Nanobody replacements against a polyhydroxyalkanoic acid system family protein

The target is a polyhydroxyalkanoic acid system family protein from Myxococcota: MKYSVKHGLADTSRVRLVVEKAYSAYEERLRDYRPSIDWTGDQQAKIGFTVMSQSVSAELEFDEQELRIDGKVPFLFRPFQGKIESVLGREMDKWLEKARNGEI

The starting nanobody, numbered sequentially like the target, is: QVQLQESGGGLVQAGGSLRLSCAGSGRIFENYLMAWFRQAPGKEREFVSSINGSDGATVYRDSVKGRFTIARDNAANAVYLQMNSLKPEDTAVYYCAALDINSIKEYWGQGTQVTVSS

Predicted starting complex, target first:
Amino acid sequence: MKYSVKHGLADTSRVRLVVEKAYSAYEERLRDYRPSIDWTGDQQAKIGFTVMSQSVSAELEFDEQELRIDGKVPFLFRPFQGKIESVLGREMDKWLEKARNGEI
Amino acid sequence: QVQLQESGGGLVQAGGSLRLSCAGSGRIFENYLMAWFRQAPGKEREFVSSINGSDGATVYRDSVKGRFTIARDNAANAVYLQMNSLKPEDTAVYYCAALDINSIKEYWGQGTQVTVSS
């Protein structure tokens, strides 16, 4: 599963703030699924949670132009892969728009 | 809100068949992912099969493909696992599970024992 978008923000520190704010918002709603974020660099993070006994992880990275997410969908969730991708895209677009509008 | 109950387990000789049922006490909507898992003694719980009720898409672990069939009956609010050509290594407690993808809410049944004797 891959998602990529031109973020439209002034610099990567703004992108990092968006990621941190989004994670914090979802961490509370998903705390029963052991959410985690591990910043492996200033512009790279590994995000994880566990659902239906399956570890789900994604690698997120960004540069001056793009935000990219590369996640491995567990085999059992393959029947829902399209819906998962759609939800991810919609949520990321929402957060990026908030940042572009100065709401973050 | 959803409670799941498995039935249909038992003792069967190798080569035999069983049909497991998973009944929901709350509505299992077509947009839920329904799945079967199993756990043998001393082992981790492992995925067996899943089905998307809305389009009928299915997935099977390789070791059961061609022998097991998952099916959903929306009118009966139930999911089934037809298990054919059973092997001793299929012996496990079988669990039904459901995931509401919209709310990220998972539900688990209590499990039903399947024992395959040689």

Every structure and binding outcome here comes from computation rather than experiment.

Were the binder to take on L33R and I101D, the predicted result would be a large loss of binding. In the starting design, our first baseline, L33 in CDR1 rests against target L76, F77, P79 and F80, while I101 in CDR3 meets target F80, K83 and I84. The variant has no reliable bound model. Burying two charges on such a greasy surface is probably too costly.

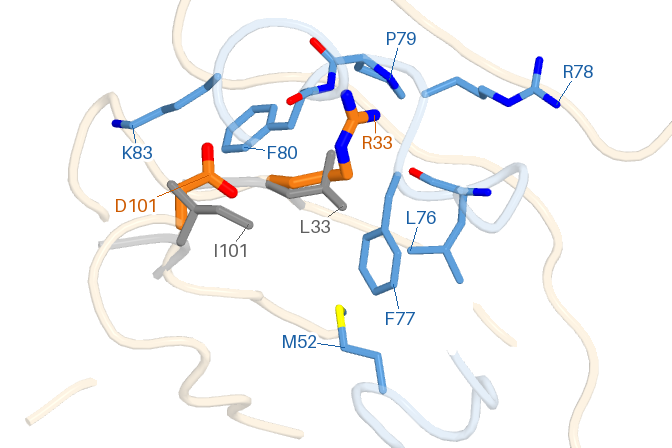
L33R and I101D laid onto the baseline pose, with old side chains gray, new ones orange, and target residues including L76, F77, F80 and K83 blue. Here and below, any dashes link polar atoms that lie close in one sampled model; the text goes by what most predictions agree on, which may be fewer bonds.

After L33I and A57W, the binder is expected to lose affinity relative to the baseline. I33 keeps target F77 and F80 but gives up L76 and P79, and W57 in CDR2 only touches target P79, as alanine does. Binder S50 and N52 also lose their hydrogen bonds to the target backbone, and binder F37 leaves target L76, which suggests that this whole side sits less snugly.

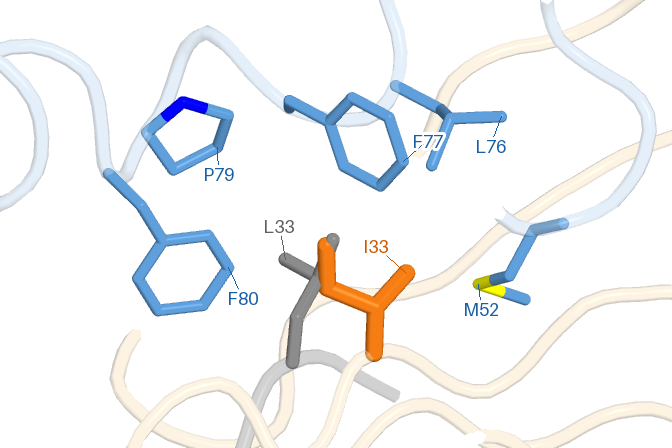
L33I beside target L76, F77, P79 and F80.

For predicted binding, the pair A97W and A98M is very harmful. Both alanines, at the base of CDR3, just graze target M52. W97 gains contact with target L76 and F77, while M98 finds no steady partner. Meanwhile binder L99 loses target M52, and binder E106 loses its packing and backbone hydrogen bond with target Y33. The added bulk seems to displace the rest of the loop.

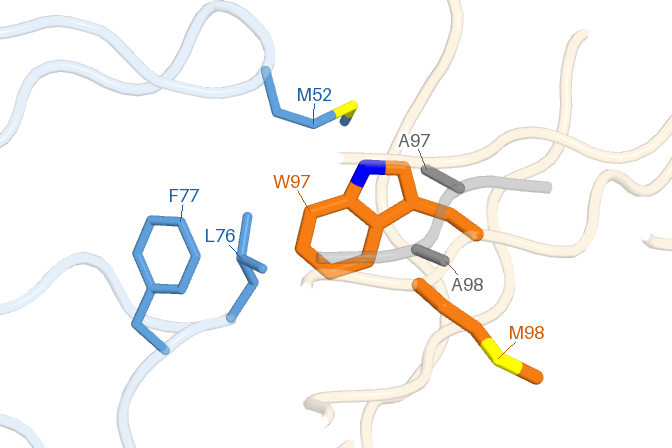
A97W and A98M with target M52, L76 and F77.

Status of Y32H with A97F: computed affinity falls far below the baseline. Binder Y32 in CDR1 only brushes target F80, and A97 does the same to target M52, yet the variant cannot be placed with confidence. Little direct contact is at stake, so crowding by the new ring at 97 is one plausible cause.

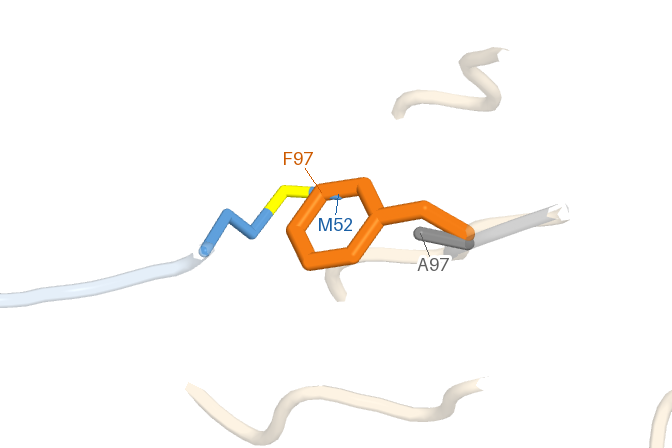
A97F laid onto the baseline pose near target M52.

Were the binder to adopt N31Y and I104F, the modelled result would be weaker binding. N31 in CDR1 lightly touches target F80 and K83, and tyrosine keeps only the touch on F80. In CDR3, F104 retains the backbone hydrogen bond to target Y33 but lies against that residue instead of target L30. Binder N52 also loses its bond to the backbone of target P79. The new aromatic contact apparently fails to cover these losses.

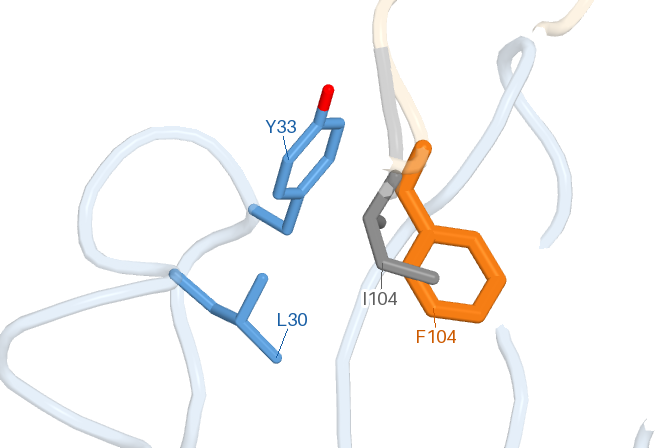
I104F with target L30 and Y33.

After I104M and E106I, the binder shows a large predicted drop in affinity. In the baseline, I104 contacts target L30, while E106 in CDR3 lies against target Y33 and M52 and hydrogen bonds to both. No dependable pose emerges for the variant. Isoleucine cannot reproduce the glutamate side chain's bond to the M52 backbone, which may be part of the trouble.

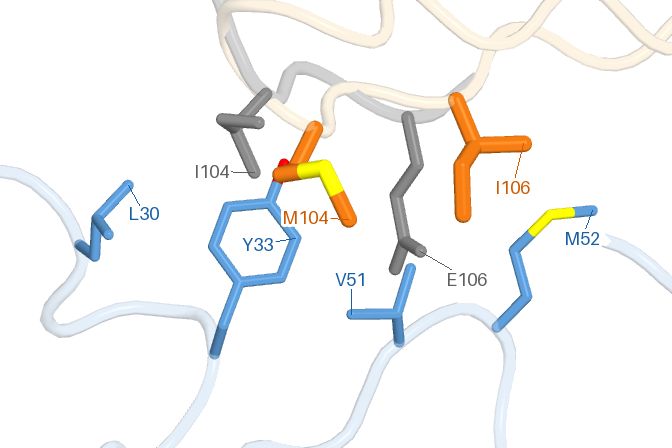
E106I and I104M with target L30, Y33, V51 and M52.

For modelled binding, combining Y32H with S50H is severely damaging. Binder Y32 has only its marginal contact with target F80, but S50 in CDR2 is close enough to hydrogen bond to the backbone of target L76. The variant's placement is uncertain. A histidine ring may simply not fit where serine sits.

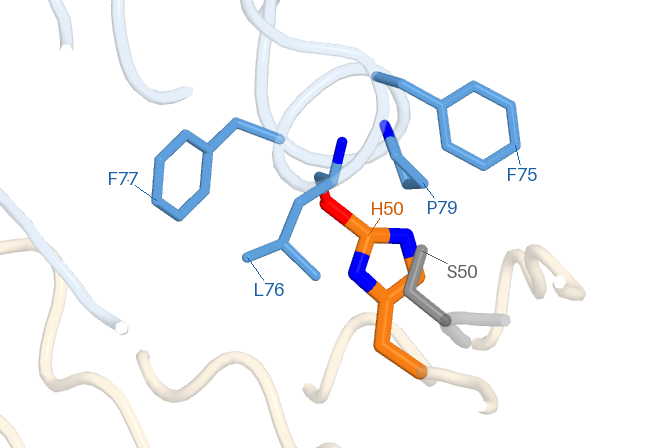
S50H among target F75, L76, F77 and P79.

Status of S50N with E106Q: predicted affinity is diminished versus the baseline. N50 still bonds to the backbone of target L76, and Q106 keeps the hydrogen bonds to target Y33 and M52. What disappears is packing, between binder 106 and target M52 and between binder L33 and target L76. Preserving hydrogen bonds is apparently not enough when the nonpolar fit around them loosens.

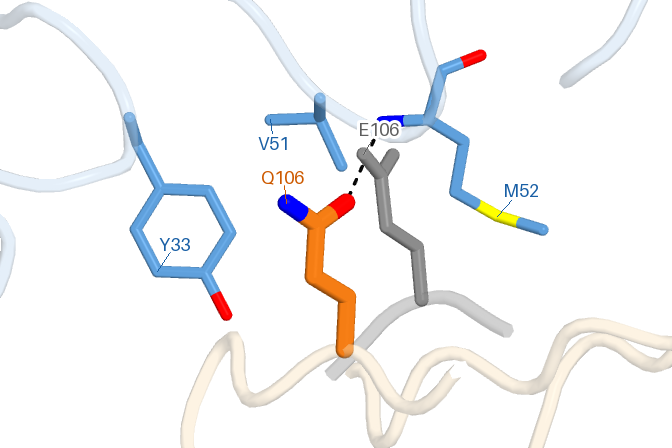
E106Q with target Y33, V51 and M52.

Were the binder to take on Y32L and A97L, the expected result would be much weaker binding. The original residues only skim target F80 and M52, respectively, and the variant has no trustworthy pose. Leucine joins tryptophan and phenylalanine as a larger residue at 97 in a badly faring pair. That points to limited room, although none of these steps tests the position alone.

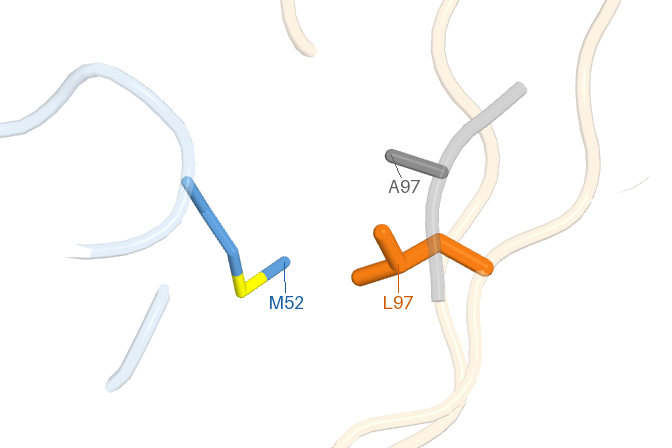
A97L near target M52.

After Y32D, L33V and M34R, the binder shows a predicted gain in affinity over the baseline. V33 keeps target F77 and F80, trading L76 and P79 for M52, so a smaller hydrophobic residue still serves this patch. D32 grazes target F80 as tyrosine does, and R34 picks up a faint contact there where methionine has no steady one. Valine is a tempting explanation, but its effect is not isolated. All three CDR1 replacements enter the baseline.

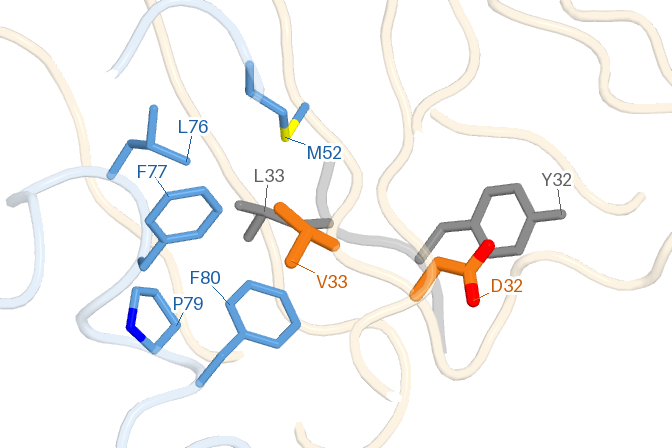
L33V and Y32D with target M52, L76, F77, P79 and F80.

For computed binding, the pair A97Y and I101W is very harmful. Binder I101 fits against target F80 and the helical residues K83 and I84, while A97 sits at the edge of target M52. The variant yields no convincing complex. Tryptophan may be too large for the spot beside the helix, but bulk at 97 could also account for the result.

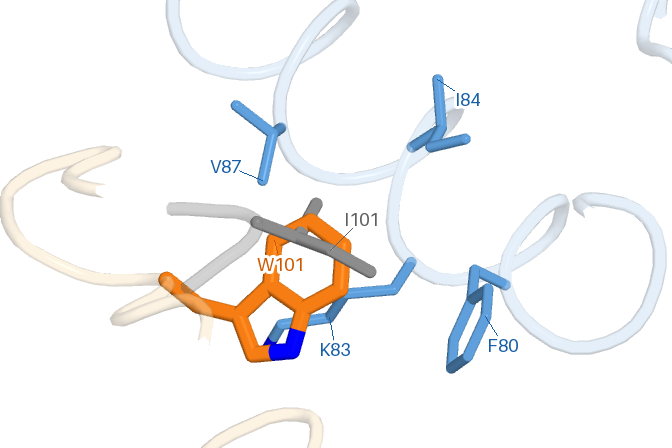
I101W with target F80, K83, I84 and V87.

Status of S50D with N52F: expected affinity is greatly reduced. In CDR2, S50 bonds to the backbone of target L76, and N52 bonds to that of target P79 while leaning on F80. The variant cannot be positioned reliably. Neither new side chain would normally donate a hydrogen bond, and aspartate brings a charge close to nonpolar target residues, so both replacements are suspects.

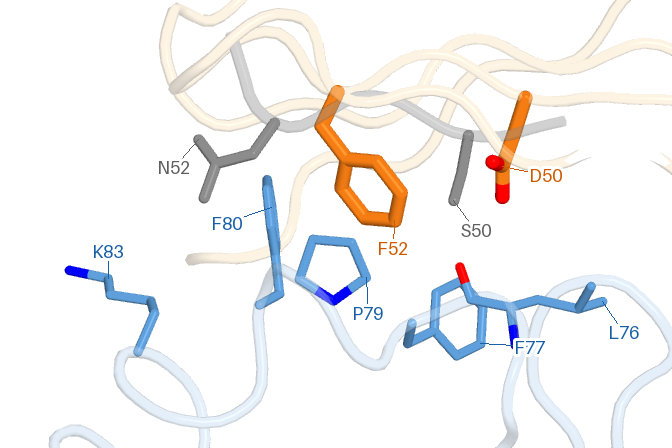
N52F and S50D with target L76, F77, P79 and F80.

Were the binder to carry S50Y and N52F, the predicted result would be a large loss of binding. The same two bonds to target L76 and P79 are at stake, and again no credible pose results. Avoiding the charge at 50 does not rescue the pair. Either F52 is damaging enough by itself, or tyrosine adds a crowding problem of its own.

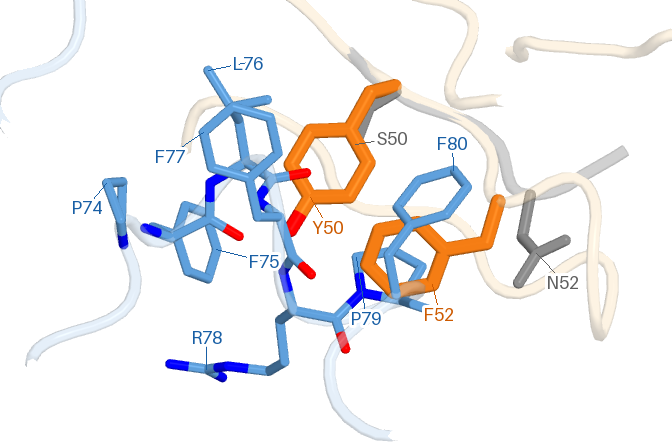
N52F and S50Y laid onto the baseline pose beside target residues P74 through F80.

After T58S and N102G, the binder is expected to gain affinity. Position 58 in CDR2 has only a glancing contact with target P79 either way. N102 in CDR3 hydrogen bonds to target R90 in the current baseline, and glycine gives that up for a light touch on target V87. The contacts do not explain the gain, though glycine might let the loop bend more comfortably. Both replacements are carried forward.

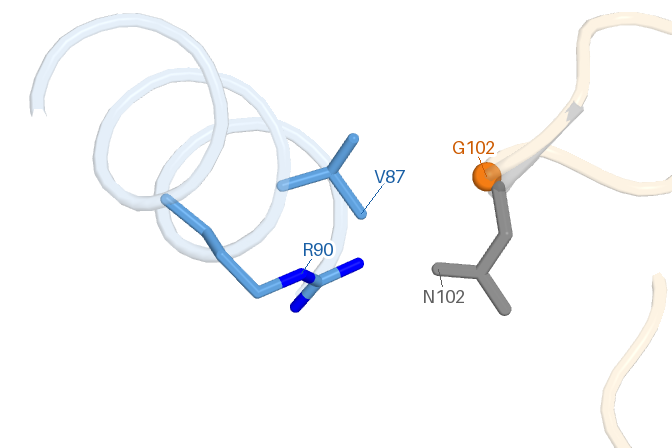
N102G with target V87 and R90.

For predicted binding, L99I together with I104M is strongly detrimental. L99 in CDR3 spans target V51, M52 and F77, whereas isoleucine, which branches nearer the backbone, no longer reaches F77. M104 keeps target L30 and the backbone hydrogen bond to Y33, but swaps packing against Y33 for F49 and V51. Both positions stay hydrophobic, so the exact shape probably matters at one or both.

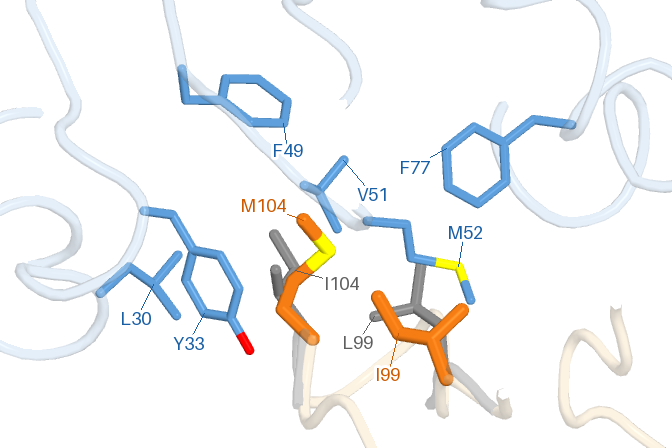
I104M and L99I with target L30, Y33, F49, V51, M52 and F77.

Status of N52G, I104T and E106G: modelled affinity drops far below the baseline. The glycines remove the side chains that bond to the backbones of target P79 and M52, and threonine offers less nonpolar surface to target L30 and Y33. No reliable complex is found, plausibly because several supports weaken at once.

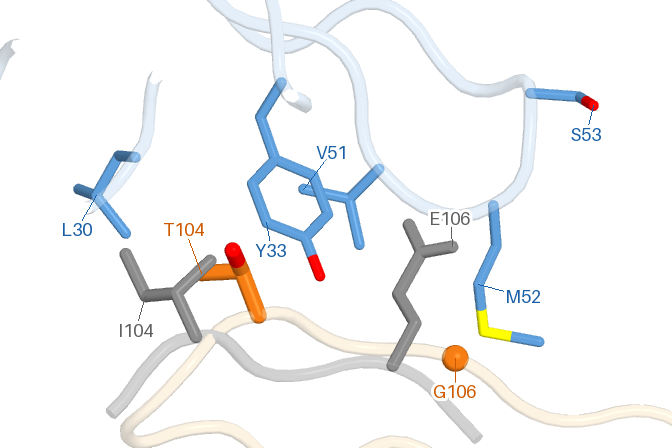
I104T and E106G with target L30, Y33, V51 and M52.

Were the binder to take on D32Y and A97G, the predicted result would be essentially no change in binding. Before and after, binder 32 only brushes target F80 and binder 97 only brushes target M52. Unless the two effects cancel, position 97 tolerates shrinking, and D32 is not the main source of the earlier CDR1 gain. The baseline keeps D32 and A97.

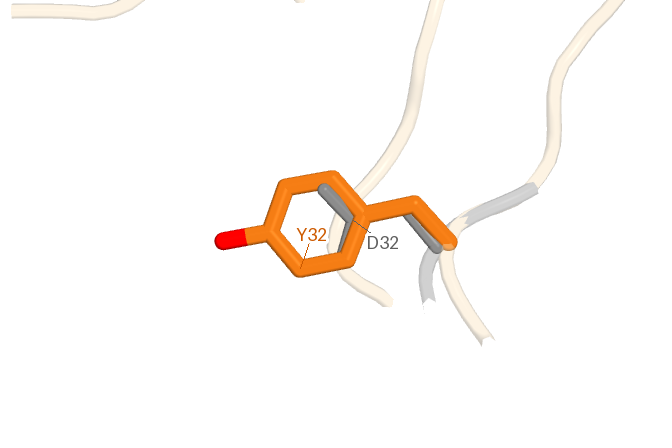
D32Y, with no target residue close enough to be drawn.

After I101T, G102F and E106Y, the binder shows a large computed loss of affinity. Threonine shortens the side chain that meets target F80, K83 and I84, phenylalanine adds bulk near target V87, and tyrosine replaces the glutamate bonded to the backbone of target M52. Any of these could hurt, and without a dependable pose the new contacts are unknown.

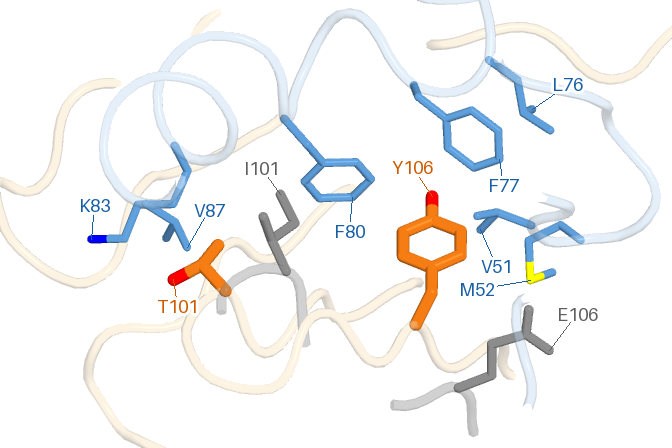
E106Y and I101T with target residues including V51, M52, F80 and K83.

For predicted binding, the pair S50A and S103R is beneficial. A50 gives up the hydrogen bond to target L76 and sits against target F80 instead, so that bond appears dispensable. In CDR3, S103 only skims target R29 and L30, whereas R103 hydrogen bonds to R29 through its own backbone, which is no evidence that the added charge helps. Either replacement could supply the gain, and both are kept.

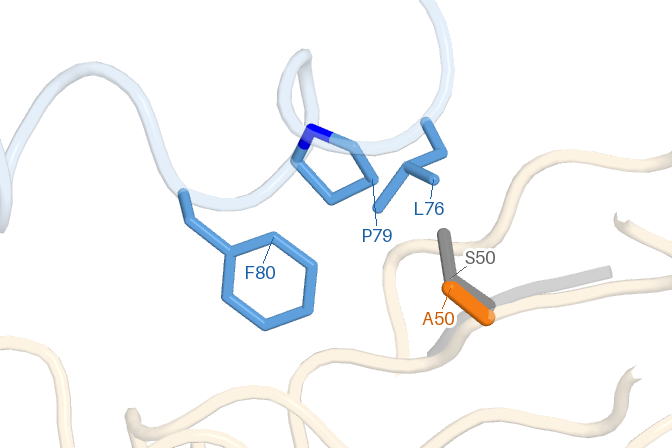
S50A with target L76, P79 and F80.

The best design overall carries Y32D, L33V, M34R, S50A, T58S, N102G and S103R, and is predicted to bind far better than the start: QVQLQESGGGLVQAGGSLRLSCAGSGRIFENDVRAWFRQAPGKEREFVSAINGSDGASVYRDSVKGRFTIARDNAANAVYLQMNSLKPEDTAVYYCAALDIGRIKEYWGQGTQVTVSS

Its interface is modelled with confidence, and in it target K83 forms a salt bridge with binder D32 and a hydrogen bond with binder N31.

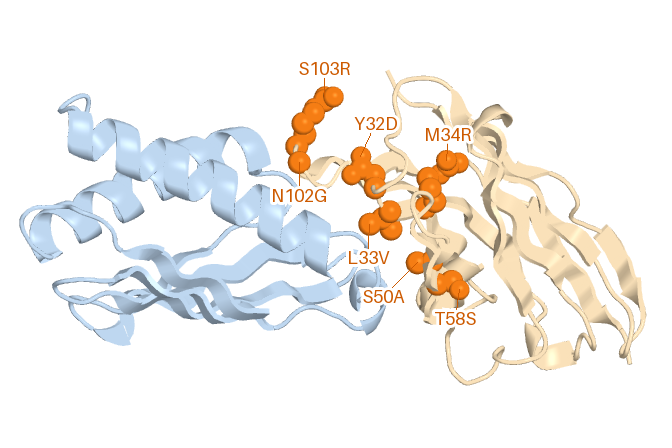
The whole final complex, with the target pale blue, the binder pale orange and side chains that differ from the start as orange spheres.

The predictions favor a binder that covers the target's hydrophobic loops with closely fitting nonpolar side chains. Binder V33 and L99 meet target M52 and F77, and binder A50 and I101 meet target F80. Framework F37 adds to the cover on target M52, binder F47 and V59 cover target F75 and L76, and binder I104 reaches target L30 and F49. Around this core, the favored designs keep N52 and E106 for hydrogen bonds to the backbones of target P79 and M52, and use the CDR3 backbone to hold target R29 and Y33.

They also favor small residues at binder 50, 97 and 102. The things to avoid appear to be charge at 33 and 101, bulk at 50 and 97, loss of the polar side chains at 52 and 106, and even modest reshaping at 99 and 104. Since every step combines replacements, each of these preferences is an inference from the overall pattern.